# Greasy Loops Among Charges: A Case Study in Recognition

The target is a DUF366 domain-containing protein from Bdellovibrionales. The site considered here is built mostly from loops, and it poses a mixed chemical problem. The target's L20, M29, F72, P129 and V130 offer hydrophobic surface, but charged K2, D27 and D31 lie close by, along with H73 and exposed backbone. A binder must cover the greasy part while satisfying the polar groups around it.

Target sequence: MKFKHYDQTMTYDGSQLHSLFNYLKHDMMGDSLLSFIGPCQVSLAEMVDGEDKKEKAKICSKEMLHFVVEIFHQSLFSAVCMQRLMADLSISRIIDLSPKEEAKTLRRSGDDIYLKDKKLSISVATSSPVSQLIHFAINTTTEGTPVPTISLKELEVDPLELAKRIGESVVAEYDDILAATTKVHWVK

The starting design was a 67-residue minibinder that met this site with two helices. From helix 1, F12 packed against the target's L20, F72 and V130, while R5 formed a salt bridge with D27. From helix 2, M53 covered M29, G30 and F72, F46 lay on P129 and V130, and S50 and Q57 hydrogen-bonded to target backbone.

Starting design: NPERRAEFLRRFLGLEAEGLRLLERKDASSSPEERAALQQMADLVFDAASMLMVIWQRLDDLDEANQ

Here is the predicted structure of the unmutated complex.
Amino acid sequence: MKFKHYDQTMTYDGSQLHSLFNYLKHDMMGDSLLSFIGPCQVSLAEMVDGEDKKEKAKICSKEMLHFVVEIFHQSLFSAVCMQRLMADLSISRIIDLSPKEEAKTLRRSGDDIYLKDKKLSISVATSSPVSQLIHFAINTTTEGTPVPTISLKELEVDPLELAKRIGESVVAEYDDILAATTKVHWVK
Amino acid sequence: NPERRAEFLRRFLGLEAEGLRLLERKDASSSPEERAALQQMADLVFDAASMLMVIWQRLDDLDEANQ
């Protein structure tokens, strides 16, 4: 699996979650993990379908740390497993980096990260015709939000350092899982 | 090797397009047996595209290691 952090601000609006985005836009052929920082704006395309076809932008956050994953020749089940593993690896890397004792109480619930009842992350796993796709994002700020969320700001974690640590951990774990699935290795 | 990557991408997109054409034929069919067969053929073509990407990534990784 290849990892790259894109160092320009980019809004995640769901348009990135399609086959070959990481390859055609970021030159990452095959199994890949892209990270970037920017707003999250998920469209509610089915809200008033057929009448005015109005797309309402749902602002999820002013800034998140985003991850976009594409994997090939894998089941959706494997992608959902990978999605949840990414959440646990993210918890471990946040605990490593945070000076806050409360970071040690971070928990995974399904594909989501919580501190008590405050949500830290969002994600989705889905299929293209040719691949499995994951979007996983961590709040970098929640200032002024009425929603019960927490972010890396309250945990005093640098988003850029976290992106590197999560990226390295996810790639290493995915590659180790693939190696572990090898039942026969021909030796010449 | 940029030439090899361009060739692989062309072959990959060709397989994806064939799979999508098979699904269009399925959507136009009223025969349950024909729809099932076209879906199975499309799934095989998509799996071939996906496996081709795995093979070419492995070749790319091998070339990178050998530099």
């Amino acid at each position: 699996m290849k990892f790259k952090h894109y160092d320009q601000t980019m809004t995640y609006d769901g348009s990135q979650l399609h086959s070959l985005f990481n390859y055609l836009k970021h030159d990452m052929m095959g199994d890949s993990l892209l990270s970037f920082i920017g707003p999250c704006q998920v469209s509610l395309a089915e809200m008033v379908d057929g009448e005015d076809k109005k797309e309402k932008a749902k602002i999820c956050s002013k800034e998140m740390l985003h991850f976009v994953v594409e994997i090939f020749h894998q089941s959706l089940f494997s992608a959902v497993c990978m999605q949840r593993l990414m959440a646990d690896l993210s918890i471990s890397r946040i605990i490593d980096l945070s000076p806050k004792e409360e970071a040690k109480t971070l928990r995974r619930s399904g594909d989501d990260i919580y501190l008590k009842d405050k949500k830290l992350s969002i994600s989705v796993a889905t299929s293209s015709p040719v691949s499995q796709l994951i979007h996983f994002a961590i709040n970098t700020t929640t200032e002024g939000t009425p929603v019960p969320t927490i972010s890396l700001k309250e945990l005093e974690v640098d988003p850029l350092e976290l992106a590197k640590r999560i990226g390295e951990s996810v790639v290493a774990e995915y590659d180790d899982i693939l190696a572990a699935t090898t039942k026969v290795h021909w030796v010449k | 090797n940029p030439e090899r990557r361009a060739e692989f991408l062309r072959r990959f997109l060709g397989l994806e397009a064939e799979g999508l054409r098979l699904l269009e034929r399925k959507d136009a069919s009223s025969s349950p047996e024909e729809r099932a067969a076209l879906q199975q053929m499309a799934d095989l073509v998509f799996d071939a595209a996906s496996m081709l990407m795995v093979i070419w990534q492995r070749l790319d990784d091998l070339d990178e290691a050998n530099q």

Nothing here was tested at the bench: the structures are computed, and each verdict rests on how a structure prediction model rated the interface. Each round changed the template, meaning the best design so far.

## 1. F46→V

Against the template, the F46→V variant lost on predicted affinity, and the template stayed. F46, on helix 2, had packed against the target's P129 and V130. V46 kept only P129, although the binder's L20 now reached that proline too. The likely reason is size: valine is smaller than phenylalanine and covers less hydrophobic surface.

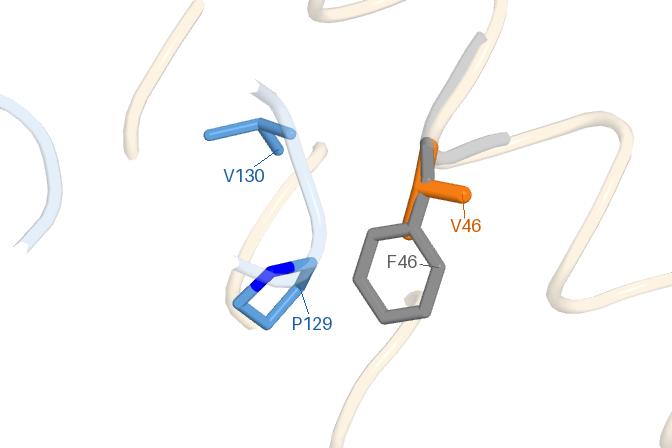
Close-up of F46→V, with the old side chain in gray, the new one in orange and the target's P129 and V130 in blue. The close-ups each come from a single predicted structure, whose polar contacts are dashed; some don't hold up in repeat predictions, and the text doesn't count them.

## 2. F12→P

The model suggested that F12→P left affinity for the target lower than before, so the substitution was dropped. F12 had sat mid-interface on helix 1, against the target's L20, F72 and V130; P12 held none of them. Contacts from F8 to M29, L9 to L24 and M53 to G30 also disappeared. Proline fits poorly inside a helix, which may explain why the losses spread beyond the substituted position.

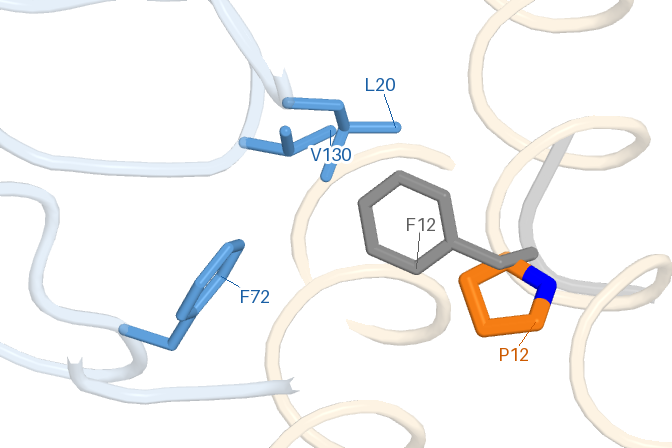
Close-up of F12→P, with the target's L20, F72 and V130 drawn.

## 3. M53→K

M53→K: predicted to be a much worse binder, and not carried forward. M53, on helix 2, had lain across the target's M29, G30 and F72. The model could not place the lysine variant reliably, so its contacts cannot be read. A plausible cause is the charge, which is poorly suited to a spot lined by methionine and phenylalanine.

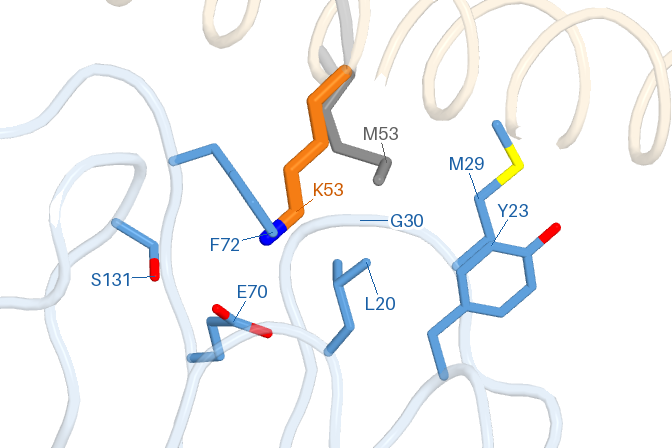
Close-up of M53→K, the variant laid onto the earlier design's pose, with the target's L20, Y23, M29, G30, E70, F72 and S131 drawn.

## 4. F46→K

Against the template, the F46→K variant lost on predicted affinity, and the template was kept. At this helix 2 position, K46 still touched the target's P129 and V130 and added a hydrogen bond to the backbone of S128. Elsewhere, however, D47 lost its hydrogen bond to H73, and S50 lost the one to the backbone of V130. One new polar contact perhaps did not repay those losses.

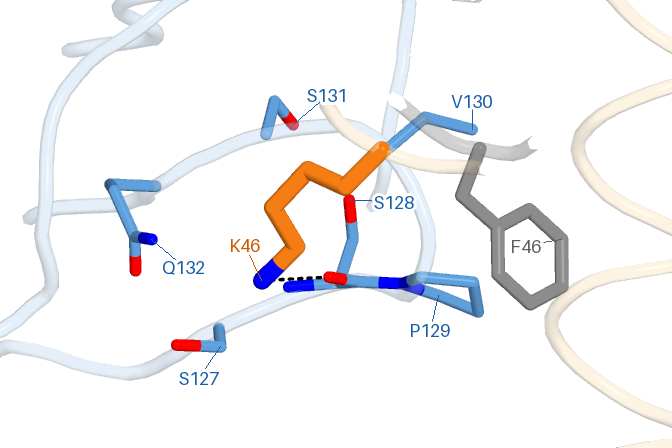
Close-up of F46→K, with the target's S127, S128, P129, V130, S131 and Q132 drawn.

## 5. M51→R

The model suggested that M51→R left affinity for the target about where it was; the template did not change. M51, on helix 2, had packed against the target's H73. R51 kept that packing and added a hydrogen bond to the same histidine. Arginine's long side chain can do both, which may be why the exchange was tolerated, though the extra bond brought no predicted gain.

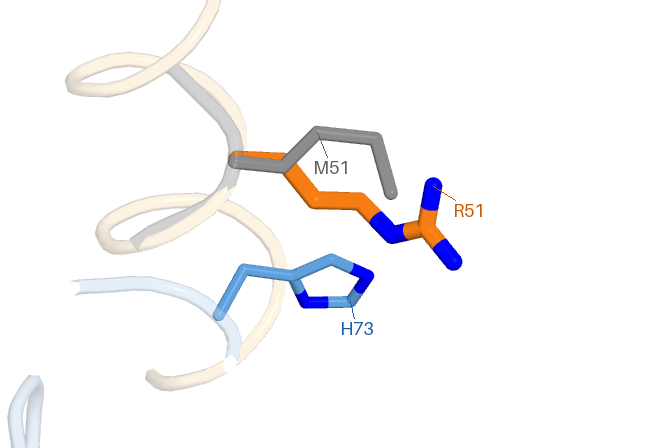
Close-up of M51→R, with the target's H73 drawn.

## 6. R5→E + M53→P

R5→E + M53→P: predicted to be a worse binder, and set aside. On helix 1, R5 had paired with the target's D27, despite having K2 nearby. E5 instead met Y23, through packing and a hydrogen bond, and placed a negative charge close to D27. On helix 2, P53 kept F72 but lost M29 and G30, and S50 lost its hydrogen bonds to the backbone of H73 and V130. The repulsion at D27 probably hurt, but the two substitutions cannot be separated.

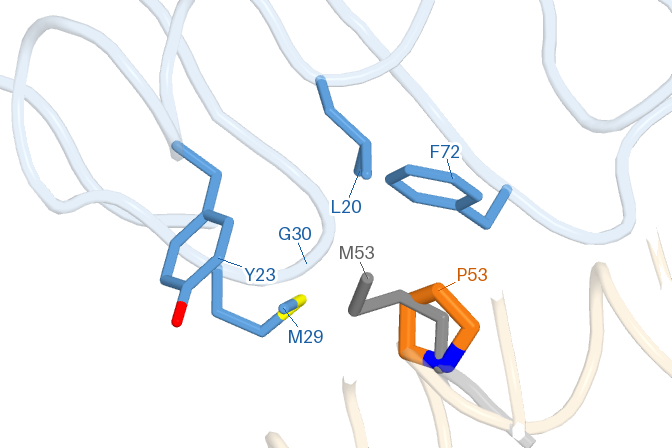
Close-up of M53→P, with the target's L20, Y23, M29, G30 and F72 drawn.

## 7. R5→M + F12→W

Against the template, the R5→M + F12→W variant lost heavily on predicted affinity, and it was not adopted. Both positions are on helix 1: R5 supplied the salt bridge to the target's D27, and F12 the packing on L20, F72 and V130. Neither new side chain could be placed with confidence. Methionine cannot form a salt bridge and tryptophan is bulkier than phenylalanine, so either change might have contributed.

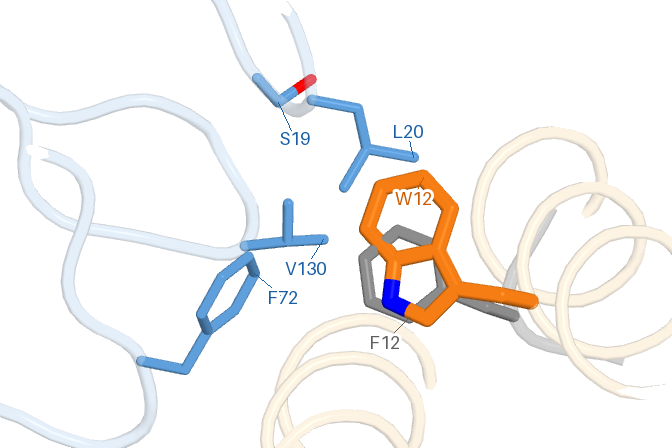
Close-up of F12→W, with the target's S19, L20, F72 and V130 drawn.

## 8. S50→M + M53→I

The model suggested that S50→M + M53→I left affinity for the target lower than before, and the template stood. On helix 2, S50 had hydrogen-bonded to the target backbone at H73 and V130, one turn from M53 and its contacts with M29, G30 and F72. The variant's pose was too uncertain to interpret. Methionine has no hydroxyl to replace serine's, a possible source of the loss, but isoleucine's share is unknown.

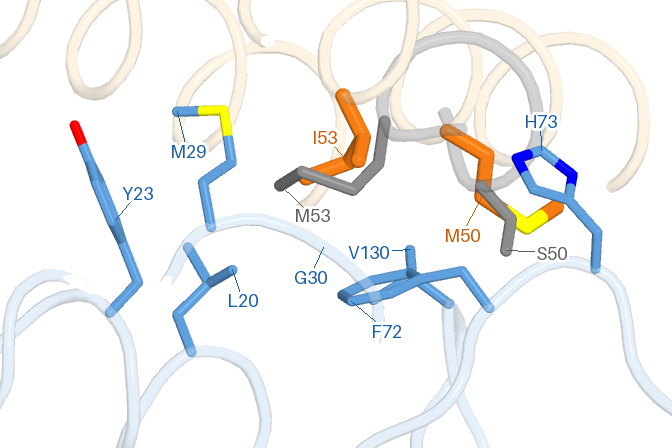
Close-up of S50→M + M53→I, with the target's L20, Y23, M29, G30, F72, H73 and V130 drawn.

## 9. R58→Q

R58→Q: no real change in predicted binding, and the template was retained. R58, on helix 2, had no lasting contact with the target, and neither did Q58. With nothing made or broken at the interface, a neutral result is unsurprising.

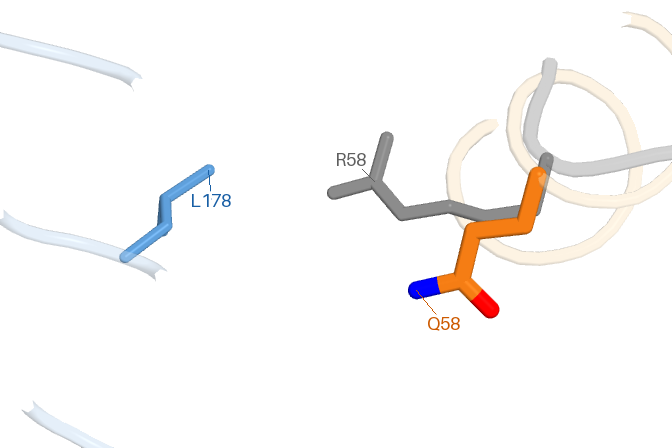
Close-up of R58→Q, with the target's L178 drawn.

## 10. F12→W

Against the template, the F12→W variant lost heavily on predicted affinity, and F12 was kept. Here the tryptophan was tried without any change at R5, and again the model found no dependable placement for it. So the substitution was damaging by itself, in the model's view. The space beside the target's L20, F72 and V130 may be too small for the larger ring system.

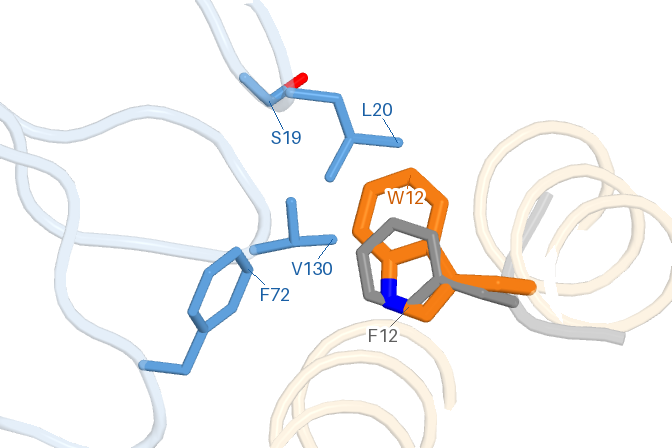
Close-up of F12→W, with the target's S19, L20, F72 and V130 drawn.

## 11. P2→K + D61→R

The model suggested that P2→K + D61→R left affinity for the target higher than before, and this variant became the new template. The binder's residue 2, on helix 1, had no steady contact before or after. On helix 2, D61 had only grazed the target's K2; R61 lay at the fringe of M1, K2 and D175. Q57 gained a hydrogen bond to D31, while F8 lost M29. An arginine near D175 may be favorable, but the pair was tested together and the credit cannot be divided.

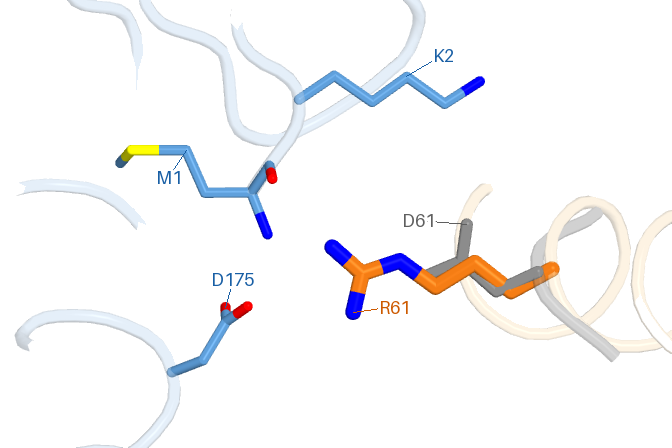
Close-up of D61→R, with the target's M1, K2 and D175 drawn.

## 12. F12→Y

F12→Y: predicted to bind about as well as the template, which therefore remained in place. On helix 1, Y12 kept all the packing of F12 against the target's L20, F72 and V130. Around it, E16 lost its hydrogen bond to S19 and its contact with V130, and Q57 moved off G30. Tyrosine is an aromatic of similar size, which probably explains why the main packing survived.

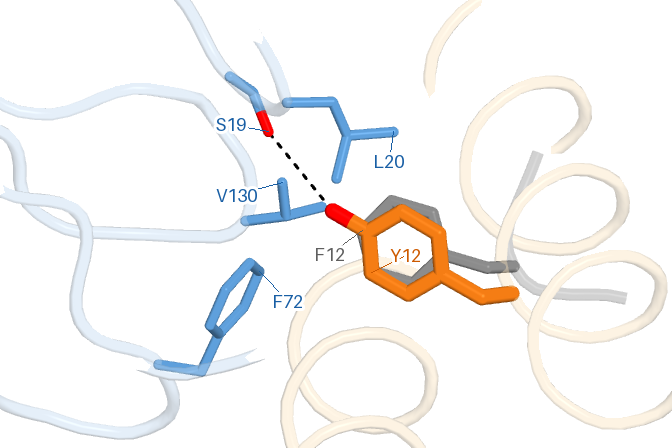
Close-up of F12→Y, with the target's S19, L20, F72 and V130 drawn.

## 13. L20→F + Q57→K

Against the template, the binder's L20→F + Q57→K variant lost heavily on predicted affinity, and was rejected. On helix 1, F20 improved a marginal contact with the target's P129. On helix 2, Q57 had packed on the target's G30 and D31 and hydrogen-bonded to both the side chain and the backbone of D31; K57 only skimmed M1 and D31. V54 also lost F72. The missing glutamine hydrogen bonds are a likely cost, though the pairing leaves the blame shared.

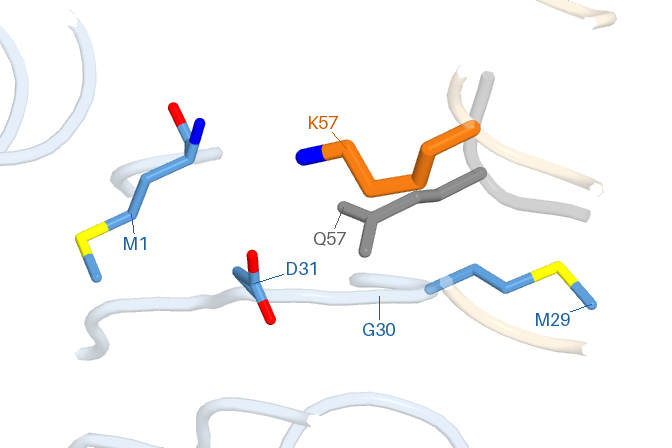
Close-up of Q57→K, with the target's M1, M29, G30 and D31 drawn.

## 14. F12→L + L13→N

The model suggested that F12→L + L13→N left affinity for the target far lower than before, so the template was unchanged. On helix 1, L12 held the target's L20 but lost F72 and V130. Position 13 remained at the edge of L20 with either residue. Leucine lacks phenylalanine's flat aromatic ring, which may account for the lost coverage, but the neighboring asparagine could also have contributed.

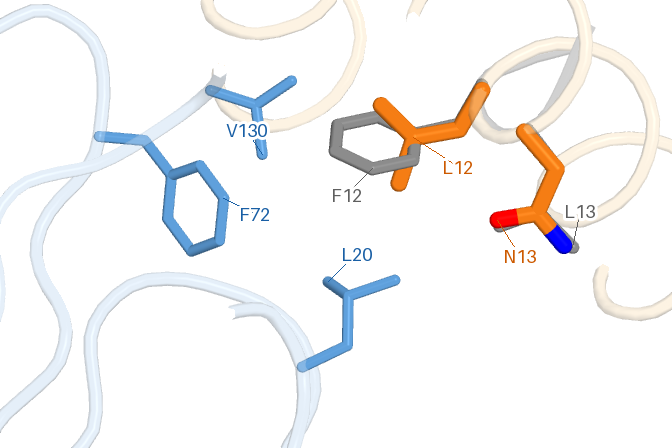
Close-up of F12→L + L13→N, with the target's L20, F72 and V130 drawn.

## 15. D60→E

D60→E: predicted to be a better binder, and adopted as the new template. This is a puzzling result. On helix 2, D60 had formed a salt bridge with the target's K2 and packed on M29, yet E60 showed no steady contact with the target. The charge was unchanged, and the contacts do not explain the gain.

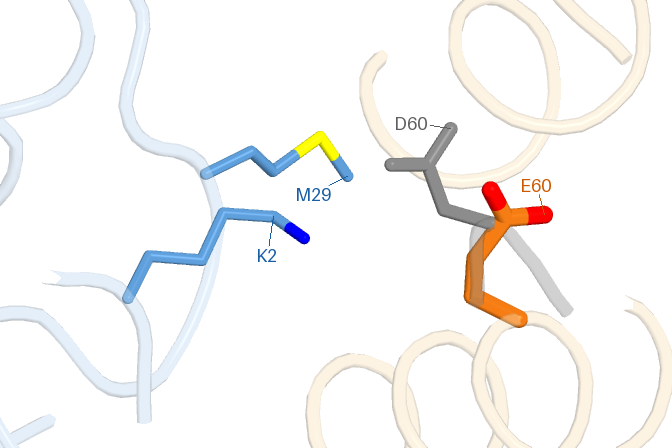
Close-up of D60→E, with the target's K2 and M29 drawn.

## 16. F12→L + R61→L

Against the template, the F12→L + R61→L variant lost heavily on predicted affinity, and it went no further. L12 again touched the target's L20 but not F72 or V130. Position 61, on helix 2, had no steady contact before or after. F8 gained packing on M29, while L9 exchanged M29 for L24, evidently without compensating. The lost aromatic packing is the likelier cause, but removing arginine's charge cannot be excluded.

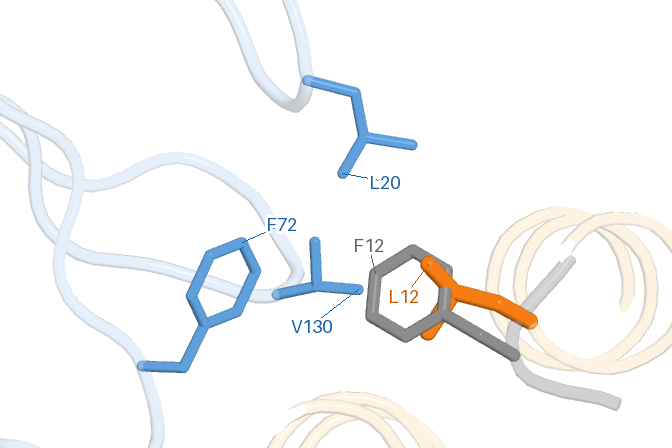
Close-up of F12→L, with the target's L20, F72 and V130 drawn.

## 17. R5→K

The model suggested that R5→K left affinity for the target about where it was, and the template held. On helix 1, K5 preserved both the salt bridge with the target's D27 and the packing on M29, although it sat near the positive charge of K2. R61 also picked up a salt bridge with D175. Arginine and lysine both carry a positive charge, which would explain the even exchange.

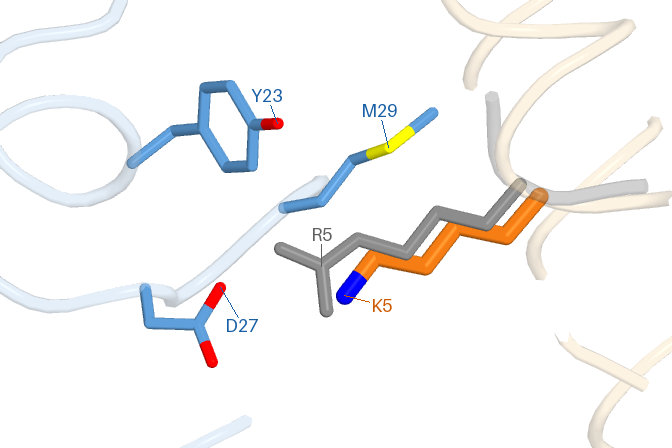
Close-up of R5→K, with the target's Y23, D27 and M29 drawn.

## 18. M41→Q

M41→Q: predicted to be a better binder, and carried forward. Residue 41, on helix 2, had no steady contact with the target as methionine or as glutamine. The contacts therefore give no reason for the improvement; any effect would have to be indirect.

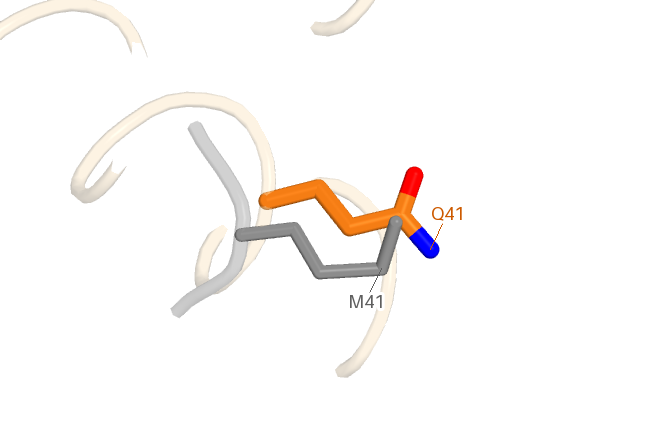
Close-up of M41→Q, with no target residue close enough to be drawn.

## The final design

The last template was the best design overall, combining P2→K, D61→R, D60→E and M41→Q. It was predicted to bind far better than the starting design, with its modelled interface placed confidently. The main contacts of F12, M53, F46, S50 and R5 all remained.

Final design: NKERRAEFLRRFLGLEAEGLRLLERKDASSSPEERAALQQQADLVFDAASMLMVIWQRLERLDEANQ

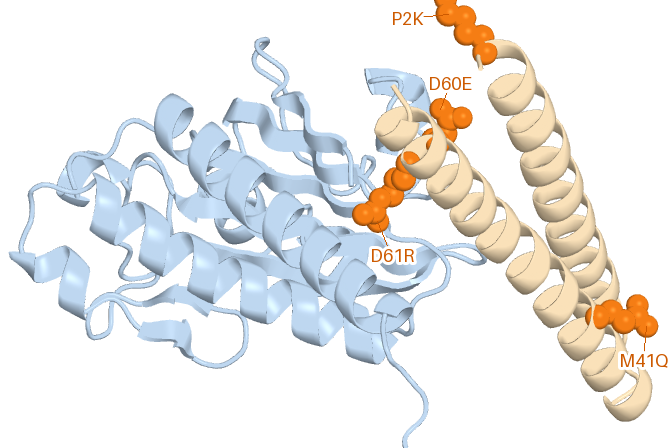
The whole final complex, with the target in pale blue, the binder in pale orange and the side chains that differ from the start as orange spheres.

## What this target wants from a binder

The predictions favor a phenylalanine-sized aromatic at binder position 12, facing the target's L20, F72 and V130. Tyrosine served about equally well; tryptophan and proline did not, and leucine did badly in both of its pairings. At position 46, phenylalanine over P129 and V130 was preferred to valine or lysine. At 53, methionine over M29, G30 and F72 is the safe choice: lysine was strongly disfavored, while proline and isoleucine were tried only in pairs that did worse.

Polar needs surround this core. Position 5 appears to want a positive charge for D27, from arginine or lysine; glutamate and methionine appeared only in losing pairs. Serine at 50 and glutamine at 57 make hydrogen bonds worth keeping, though their replacements were never tested alone. Position 51, beside H73, accepts methionine or arginine.

Finally, the predicted gains came from the periphery, at positions 2, 41, 60 and 61, where contacts were weak, absent or lost. The course the predictions favor is to preserve the core, explore the edges, and not assume that an added contact will raise predicted affinity.